# Reading substitutions in a nanobody against a dehydratase medium subunit

The starting design is a nanobody (VHH) modelled against the dehydratase medium subunit from Bacillota, where it lies across two largely looped stretches of the target. Every structure and binding effect described here is a computational prediction, with no experimental measurement behind it.

Target sequence, possibly one domain of the protein: MEGSNTVIDNRPSVKVFYDCDHLSEADFVSVLLGIEEEGIPYDVQAEHCSSVLELAHNASLNSRLGVGVGISKEGIVLQHEKLDKAAPLFKIKLYQTELFRKIGANAARLVKKMPFKVLD

Starting nanobody: EVQLVESGGGLVQPGGSLTLSCAASGFTSDAPMMAWYRQAPGKKRELVAAIIDDIGPLYMDSVKGRFTISRDNAKNSVYLQMNSLRAEDTAVYYCARRGYRGGGEPSWGQGTLVTVSS

Here is the predicted structure of the unmutated complex.
């Protein structure tokens, strides 16, 4: 198991794009733990964008697995590349920290076609 | 414009079964996702099951093994077979269509009420 993004830069992965102007990775570690616990590779990318819908959409298009997570002050969005930007699969608020691990797990479960954890 | 019409809801006892149907009219060829959502009183609308193109059926954990979503592309219809119903499944069930084309909210139906009660 390797969590390094410097060795396998082109591997299929879930992409996590976040607003680095207002957040750091420490603010959403539980999302990443959720993805990792489900056994799917992910890569985190800092962006200068505050729109969570744009972040998630662009992440999904950047992902060779077609699955993206966007994170900003507006919340956390799980998206698939085939869905409209305005209509993401899941969206939670940033204050709902108890759901972070679940939405991360759901990103991996979308890749694996596994049943989703309930987010409420 | 696309119109979605849900049907099949009703009052059923716990353990019972219902089949929900959703027929789309006005457009048929570019809906990569058809889904069922539900909304219980005081709760937000939540995904129940979805079919996305090549990915196939996706379910929430809460309904896995009890509900089956299916799609008839020739009739532009989607179905939700609900078995082993529980009181917690009581909600208004909505059919939704989400397309590749951007520019707005998903298309929603009017909803069909499912009440699971003795």
């Amino acid at each position: 198991m390797e969590g390094s993004n410097t060795v396998i830069d082109n591997r299929p992965s879930v992409k996590v794009f976040y607003d680095c102007d207002h957040l750091s990775e420490a603010d959403f570690v539980s999302v990443l733990l959720g993805i990792e616990e489900e056994g799917i590779p992910y890569d985190v990318q800092a962006e200068h964008c505050s729109s969570v819908l744009e972040l998630a959409h662009n992440a999904s298009l950047n992902s060779r697995l077609g699955v993206g997570v966007g994170i900003s002050k507006e919340g956390i969005v799980l998206q698939h590349e085939k869905l409209d930007k305005a209509a993401p699969l899941f969206k939670i608020k940033l204050y709902q920290t108890e759901l972070f691990r679940k939405i991360g797990a759901n990103a991996a479960r979308l890749v694996k076609k596994m049943p989703f954890k309930v987010l409420d | 414009e696309v119109q979605l019409v849900e049907s099949g809801g009703g009052l059923v006892q716990p353990g019972g079964s219902l089949t929900l149907s959703c027929a789309a009219s006005g457009f048929t060829s570019d809906a990569p996702m058809m889904a069922w959502y539900r909304q219980a009183p005081g709760k937000k609308r939540e995904l129940v099951a979805a079919i996305i193109d090549d990915i196939g059926p996706l379910y929430m954990d809460s309904v896995k093994g009890r509900f089956t979503i299916s799609r008839d592309n020739a009739k532009n219809s989607v179905y939700l077979q609900m078995n082993s119903l529980r009181a917690e499944d009581t909600a208004v069930y909505y059919c939704a269509r989400r397309g590749y084309r951007g520019g707005g909210e998903p298309s929603w139906g009017q909803g069909t009420l499912v009440t699971v009660s003795s």

Numbering runs sequentially along each chain and follows no antibody scheme.

The first stretch, target His80 to Phe90, meets the binder's complementarity-determining regions (CDRs). Met33 in CDR1 rests on target Leu83, and Asp53 in CDR2 forms a salt bridge with target Lys82. In CDR3, Arg98 and Pro106 lie against target Ala87.

The second stretch centers on target Phe116, which is surrounded by binder Leu47, Leu58, Met60 and Asp61, mostly framework residues. Asp61 also forms a salt bridge with target Arg109. Binder Ile55 spans both stretches, touching target His80 and Lys113.

Each variant is built on the running best and compared with it, beginning with this design.

## Variant 1: Tyr100Glu

Tyr100Glu is computed to be neutral and is not kept. The CDR3 tyrosine only grazes target Lys82 and Asp84, and glutamate retains a faint contact with Asp84. An acid near a lysine might form a salt bridge, but none appears, so there seems little to gain or lose.

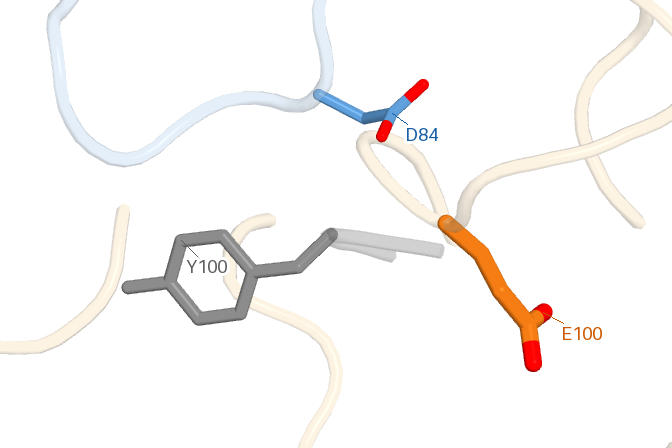
Tyr100Glu near target Asp84, with the old binder laid onto the new pose, the old side chain in gray, the new in orange and the target in blue. Here and below, any dashes link polar atoms that lie close in one sampled model; the text goes by what most predictions agree on, which may be fewer bonds.

## Variant 2: Arg101Gly

Arg101Gly is computed to be strongly unfavorable, leaving the starting design in place. This CDR3 arginine merely brushes target Asp84, yet with glycine the binder can no longer be placed confidently. So light a contact does not explain so large an effect.

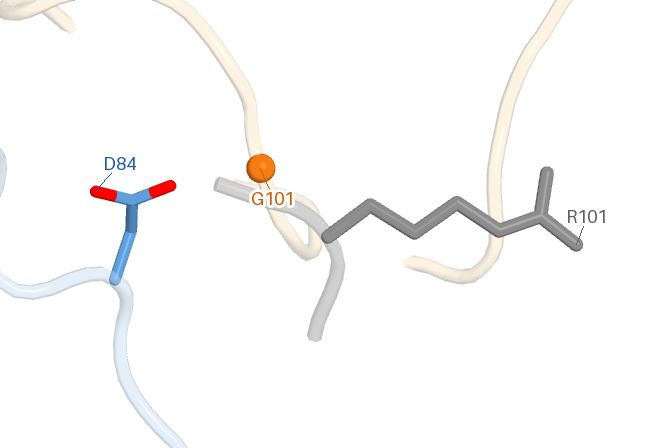
Arg101Gly beside target Asp84.

## Variant 3: Tyr59Phe

The computed effect of Tyr59Phe is strongly unfavorable, and it is dropped. In CDR2, Tyr59 shares a main-chain hydrogen bond with target Phe116. Phenylalanine lacks only the hydroxyl and could in principle make the same bond, but the variant has no reliable pose. The contacts leave the reason open.

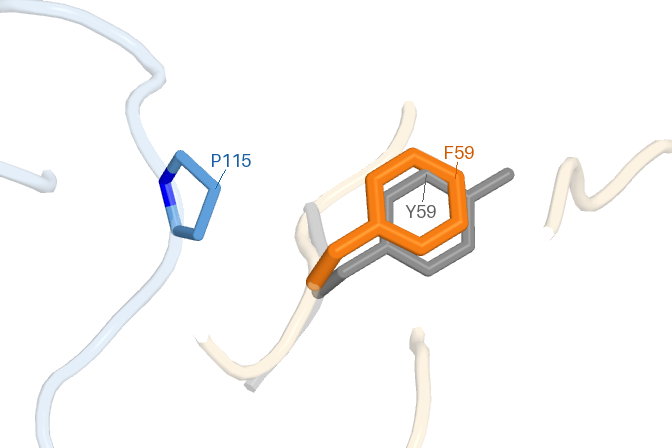
Tyr59Phe with target Pro115.

## Variant 4: Tyr100Asn and Gly104Ser

Together, Tyr100Asn and Gly104Ser are computed to be neutral, so neither is carried forward. Asparagine skims target Lys82 and Asp84 as tyrosine does, while binder position 104 trades a glancing contact with target Ala86 for one with Ala87. Both CDR3 positions remain marginal to the interface.

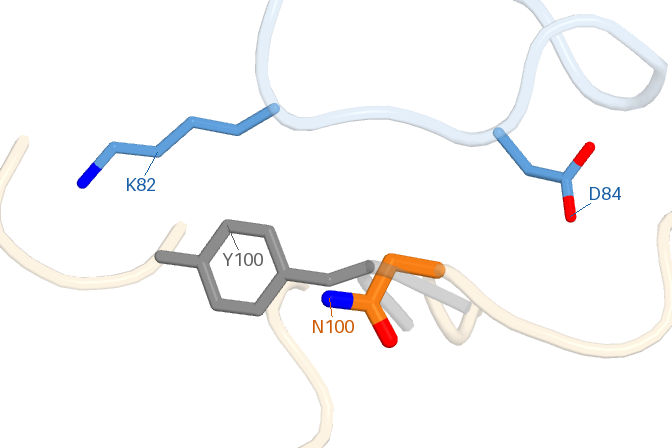
Tyr100Asn near target Lys82 and Asp84.

## Variant 5: Pro32Ala

Pro32Ala is computed to be favorable and gives a new running best. Locally little changes: the CDR1 proline grazes target Lys82, and alanine also brushes target Leu83.

Farther away, binder Arg101 settles against the target's helical His57 and Leu61, and binder Gly104 gains a backbone hydrogen bond to target Asp84. Binder Ile55 loses its backbone bond to target Lys113. Removing proline's rigid ring may let the neighboring CDR3 seat itself better, which would be an indirect benefit.

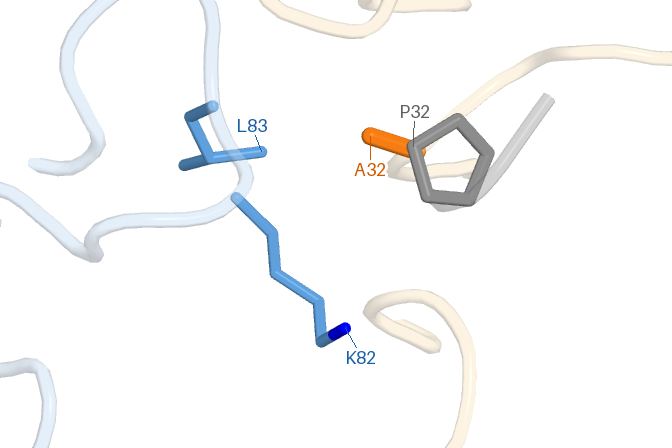
Pro32Ala beside target Lys82 and Leu83.

## Variant 6: Gly103Ser and Glu105Pro

The pairing of Gly103Ser with Glu105Pro is computed to be favorable, and both join the running best. Serine preserves glycine's backbone hydrogen bond to target Asp84. Proline lightly touches target Ala86 and Ala87, where glutamate reaches only the former. Elsewhere in CDR3, Arg98 now leans on target Leu83, and binder Tyr100 on target Lys82.

Both substitutions restrict backbone freedom and may steady the loop, though their contributions cannot be separated.

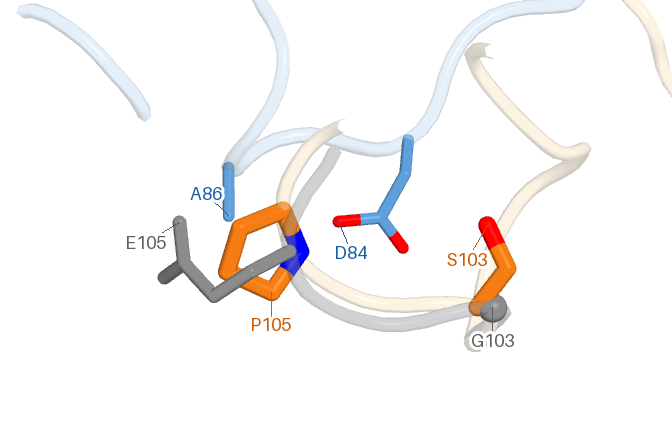
Gly103Ser and Glu105Pro with target Asp84 and Ala86.

## Variant 7: Ile55Leu and Tyr59Ile

Ile55Leu with Tyr59Ile is computed to be unfavorable, and the running best stands. Leucine keeps the contact with target His80 but gives up target Lys113, including a backbone hydrogen bond that comes and goes between models. Binder Ile59 retains the main-chain bond to target Phe116 and adds contact with target Pro115. Losing the lysine contact is a plausible cost, but so is losing the tyrosine, given Tyr59Phe.

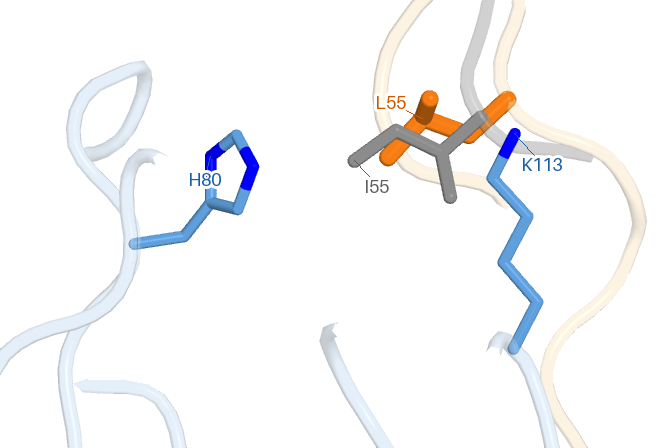
Ile55Leu with target His80 and Lys113.

## Variant 8: Ala31Pro and Asp54Gly

Combining Ala31Pro and Asp54Gly is computed to be favorable, so both are carried forward. Position 31 in CDR1 has no lasting target contact before or after. In CDR2, Asp54 surrenders a salt bridge with target Lys82, and glycine only skims target Lys82 and Lys113. Neighboring binder Asp53 exchanges its packing against Lys82 for a backbone hydrogen bond.

Exposed salt bridges often contribute little because water competes for the charges. Glycine may ease the CDR2 turn, or proline may stiffen CDR1; this variant cannot distinguish the two.

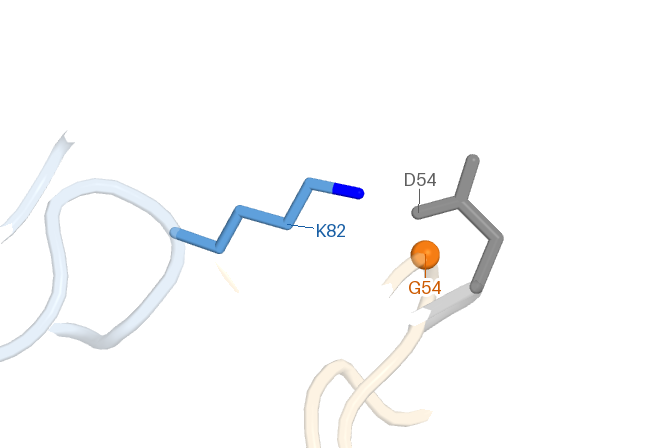
Asp54Gly beside target Lys82.

## Variant 9: Gly104Tyr

Gly104Tyr is computed to be strongly unfavorable and is discarded. Glycine's backbone hydrogen bond to target Asp84 disappears, and tyrosine finds no stable partner. The losses spread along CDR3: Ser103 loses its bond to target Asp84, Arg98 its bond to the backbone of target Pro88, and Pro105 its contact with target Ala86. Binder Ile55 regains its bond to target Lys113. The bulky ring probably cannot fit the loop's seated shape.

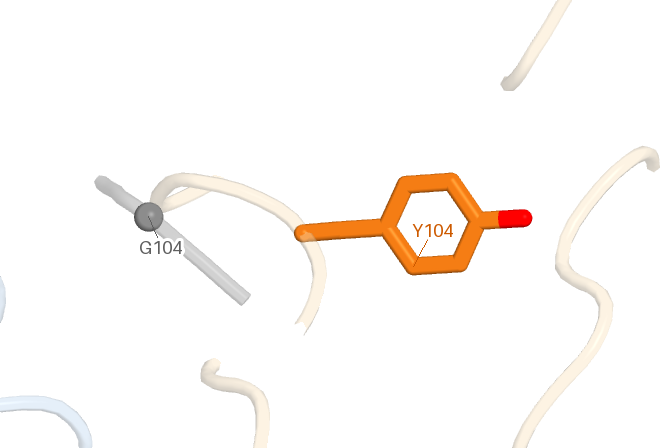
Gly104Tyr with the old binder laid onto the new pose and no target residue close enough to draw.

## Variant 10: Ile55Ser and Tyr100Lys

For Ile55Ser plus Tyr100Lys, the computed result is strongly unfavorable, and neither is kept. Isoleucine rests on target His80 and Lys113, whereas serine hardly reaches Lys113, although binder Ile52 picks up contact with His80. The new binder lysine only grazes target Lys82 and Asp84, losing tyrosine's closer fit against Lys82. Reduced nonpolar contact at either or both positions may account for the result.

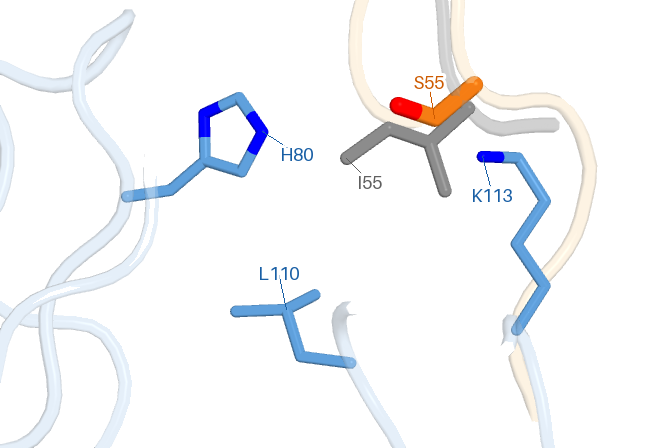
Ile55Ser among target His80, Leu110 and Lys113.

## Variant 11: Tyr100Val and Arg101Asn

Tyr100Val and Arg101Asn are jointly computed to be unfavorable, leaving the running best unchanged. Valine replaces tyrosine's packing against target Lys82 with faint contacts to target Lys82 and Asp84. Asparagine stays against target His57 and hydrogen-bonds to it, but lacks arginine's reach to target Leu61. Binder Ala32 gains contact with target Lys82. These gains apparently do not compensate for the shorter side chains.

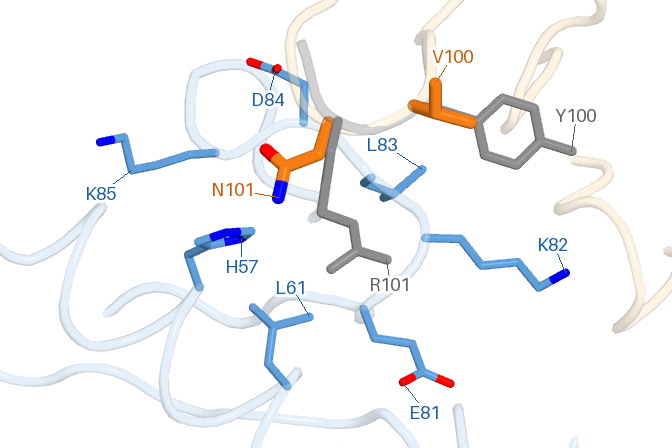
Arg101Asn and Tyr100Val with target residues including His57, Leu61, Lys82 and Asp84.

## Variant 12: Gly54Thr and Gly104Asp

The variant carrying Gly54Thr and Gly104Asp is computed to be strongly unfavorable and is set aside. Threonine loses glycine's light contacts with target Lys82 and Lys113, and binder Asp53 loses its backbone bond to Lys82. Binder Asp104 brushes target Asp84 without glycine's hydrogen bond. Binder Met33 also leaves target Leu89, and binder Arg98 loses its bond to the backbone of target Ala87.

Added side chains may distort either loop, and the two aspartates may repel each other.

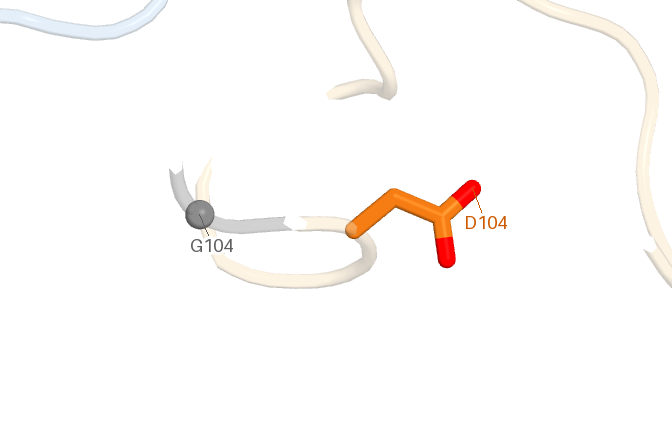
Gly104Asp with the old binder superimposed on the new pose and no target residue within drawing range.

## Variant 13: Arg98Phe

Arg98Phe is computed to be favorable and enters the running best. Arginine lies against target Leu83 and Ala87 and hydrogen-bonds to the backbone of target Ala87 and Pro88. Phenylalanine keeps the packing without those bonds, while binder Ala32 gains contact with target Lys82.

The target side chains here are nonpolar, so an aromatic ring plausibly covers them without the cost of stripping water from a charged group. Hydrogen bonds do not always repay that cost.

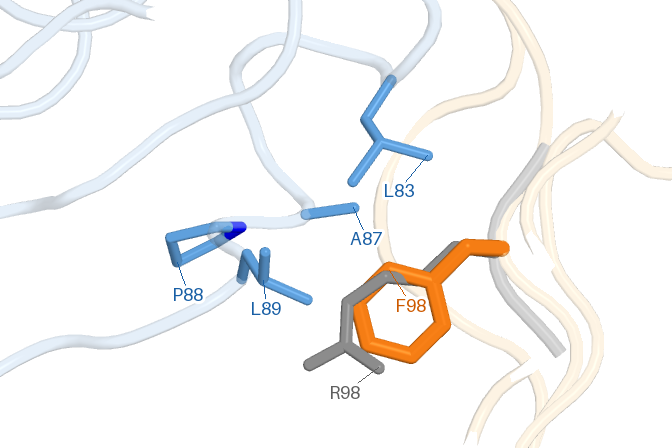
Arg98Phe with target Leu83, Ala87, Pro88 and Leu89.

## Variant 14: Arg101Gly

On this running best, Arg101Gly is computed to be neutral and is not adopted. Arginine's contacts with target His57 and Leu61 vanish, and glycine just skims target Lys82 and Asp84.

The same substitution is computed to be strongly unfavorable in the starting design, where arginine touches less. Perhaps the intervening substitutions support CDR3 well enough to make it dispensable. A result in one background need not transfer to another.

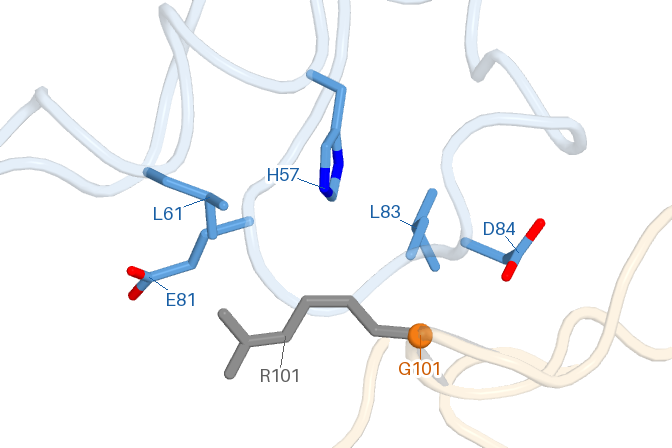
Arg101Gly with target His57, Leu61, Glu81, Leu83 and Asp84.

## Variant 15: Gly104Pro and Pro106Ala

Gly104Pro together with Pro106Ala is computed to be strongly unfavorable, so both are dropped. Neither new residue holds a target contact, whereas Gly104 bonds to target Asp84 and Pro106 rests on target Ala87. Binder Ser103 also loses its bond to target Asp84, Phe98 leaves target Leu83, and Ala32 leaves target Lys82.

Proline has no backbone amide hydrogen and permits few conformations, which could disrupt this turn. The smaller side chain at binder position 106 may contribute too.

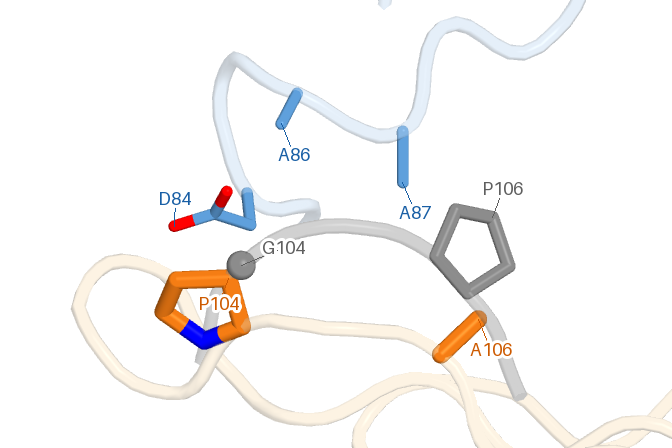
Gly104Pro and Pro106Ala near target Asp84, Ala86 and Ala87.

## Variant 16: Ala32Tyr

The computed effect of Ala32Tyr is strongly unfavorable, and alanine stays. Alanine contacts target Lys82, while tyrosine extends to target His80 and Leu83 as well and hydrogen-bonds to His80. Binder Arg101 gains bonds to the backbone of target Glu81 and Lys82.

However, binder Met33 loses target Leu83, binder Ile55 loses target His80, and binder Asp53 loses its backbone bond to target Lys82. The ring seems to win its contacts by displacing more useful ones.

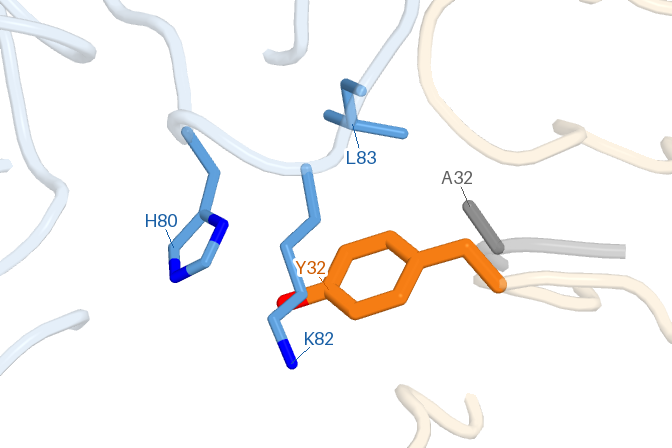
Ala32Tyr with target His80, Lys82 and Leu83.

## The resulting design

The overall best is variant 13, carrying Ala31Pro, Pro32Ala, Asp54Gly, Arg98Phe, Gly103Ser and Glu105Pro. Relative to the start, this combination is computed to be strongly favorable, and its interface is predicted with confidence.

Final nanobody: EVQLVESGGGLVQPGGSLTLSCAASGFTSDPAMMAWYRQAPGKKRELVAAIIDGIGPLYMDSVKGRFTISRDNAKNSVYLQMNSLRAEDTAVYYCARFGYRGSGPPSWGQGTLVTVSS

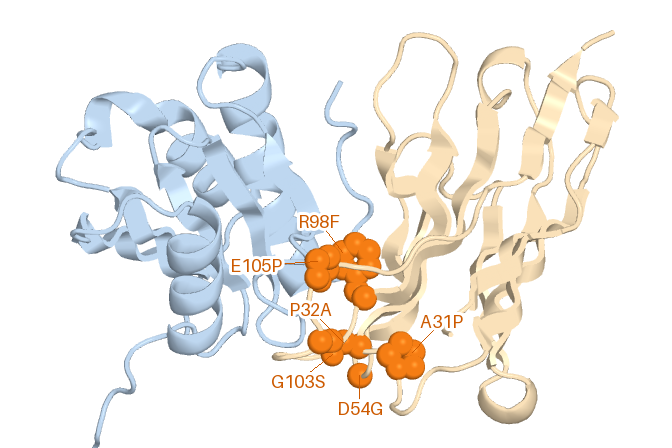
The whole final complex, with the target in pale blue, the binder in pale orange and side chains that differ from the start as orange spheres.

## What this target wants from a binder

Around target Phe116, the favored models retain nonpolar binder Leu47, Leu58 and Met60, main-chain bonds from binder Tyr59 and Asp61, and the latter's salt bridge to target Arg109. Of these positions only 59 is varied, and the predictions favor keeping tyrosine.

Along target His80 to Ala87, they favor a small alanine at binder position 32 and phenylalanine at 98, with binder Met33 left against target Leu83. The best model also keeps binder Ile55 across target His80 and Lys113, and binder Asp53 paired with target Lys82 beside a glycine at 54, though the evidence at 54 and 55 comes from paired substitutions.

At target Asp84, the predictions favor hydrogen bonds from the CDR3 backbone, supplied by Gly99, Gly102, Ser103 and Gly104. Binder Pro105 and Pro106 follow, resting on target Ala86 and Ala87. Binder Tyr100 and Arg101 add contacts whose value appears to depend on the background.

The predictions argue against tyrosine at binder positions 32 and 104. Less directly, they disfavor leucine or serine at 55 and aspartate or proline at 104, where serine is tolerated in a variant made before that position bonds to the target. Overall, they favor nonpolar side chains that fit the available space and loops that keep their backbone close to the target.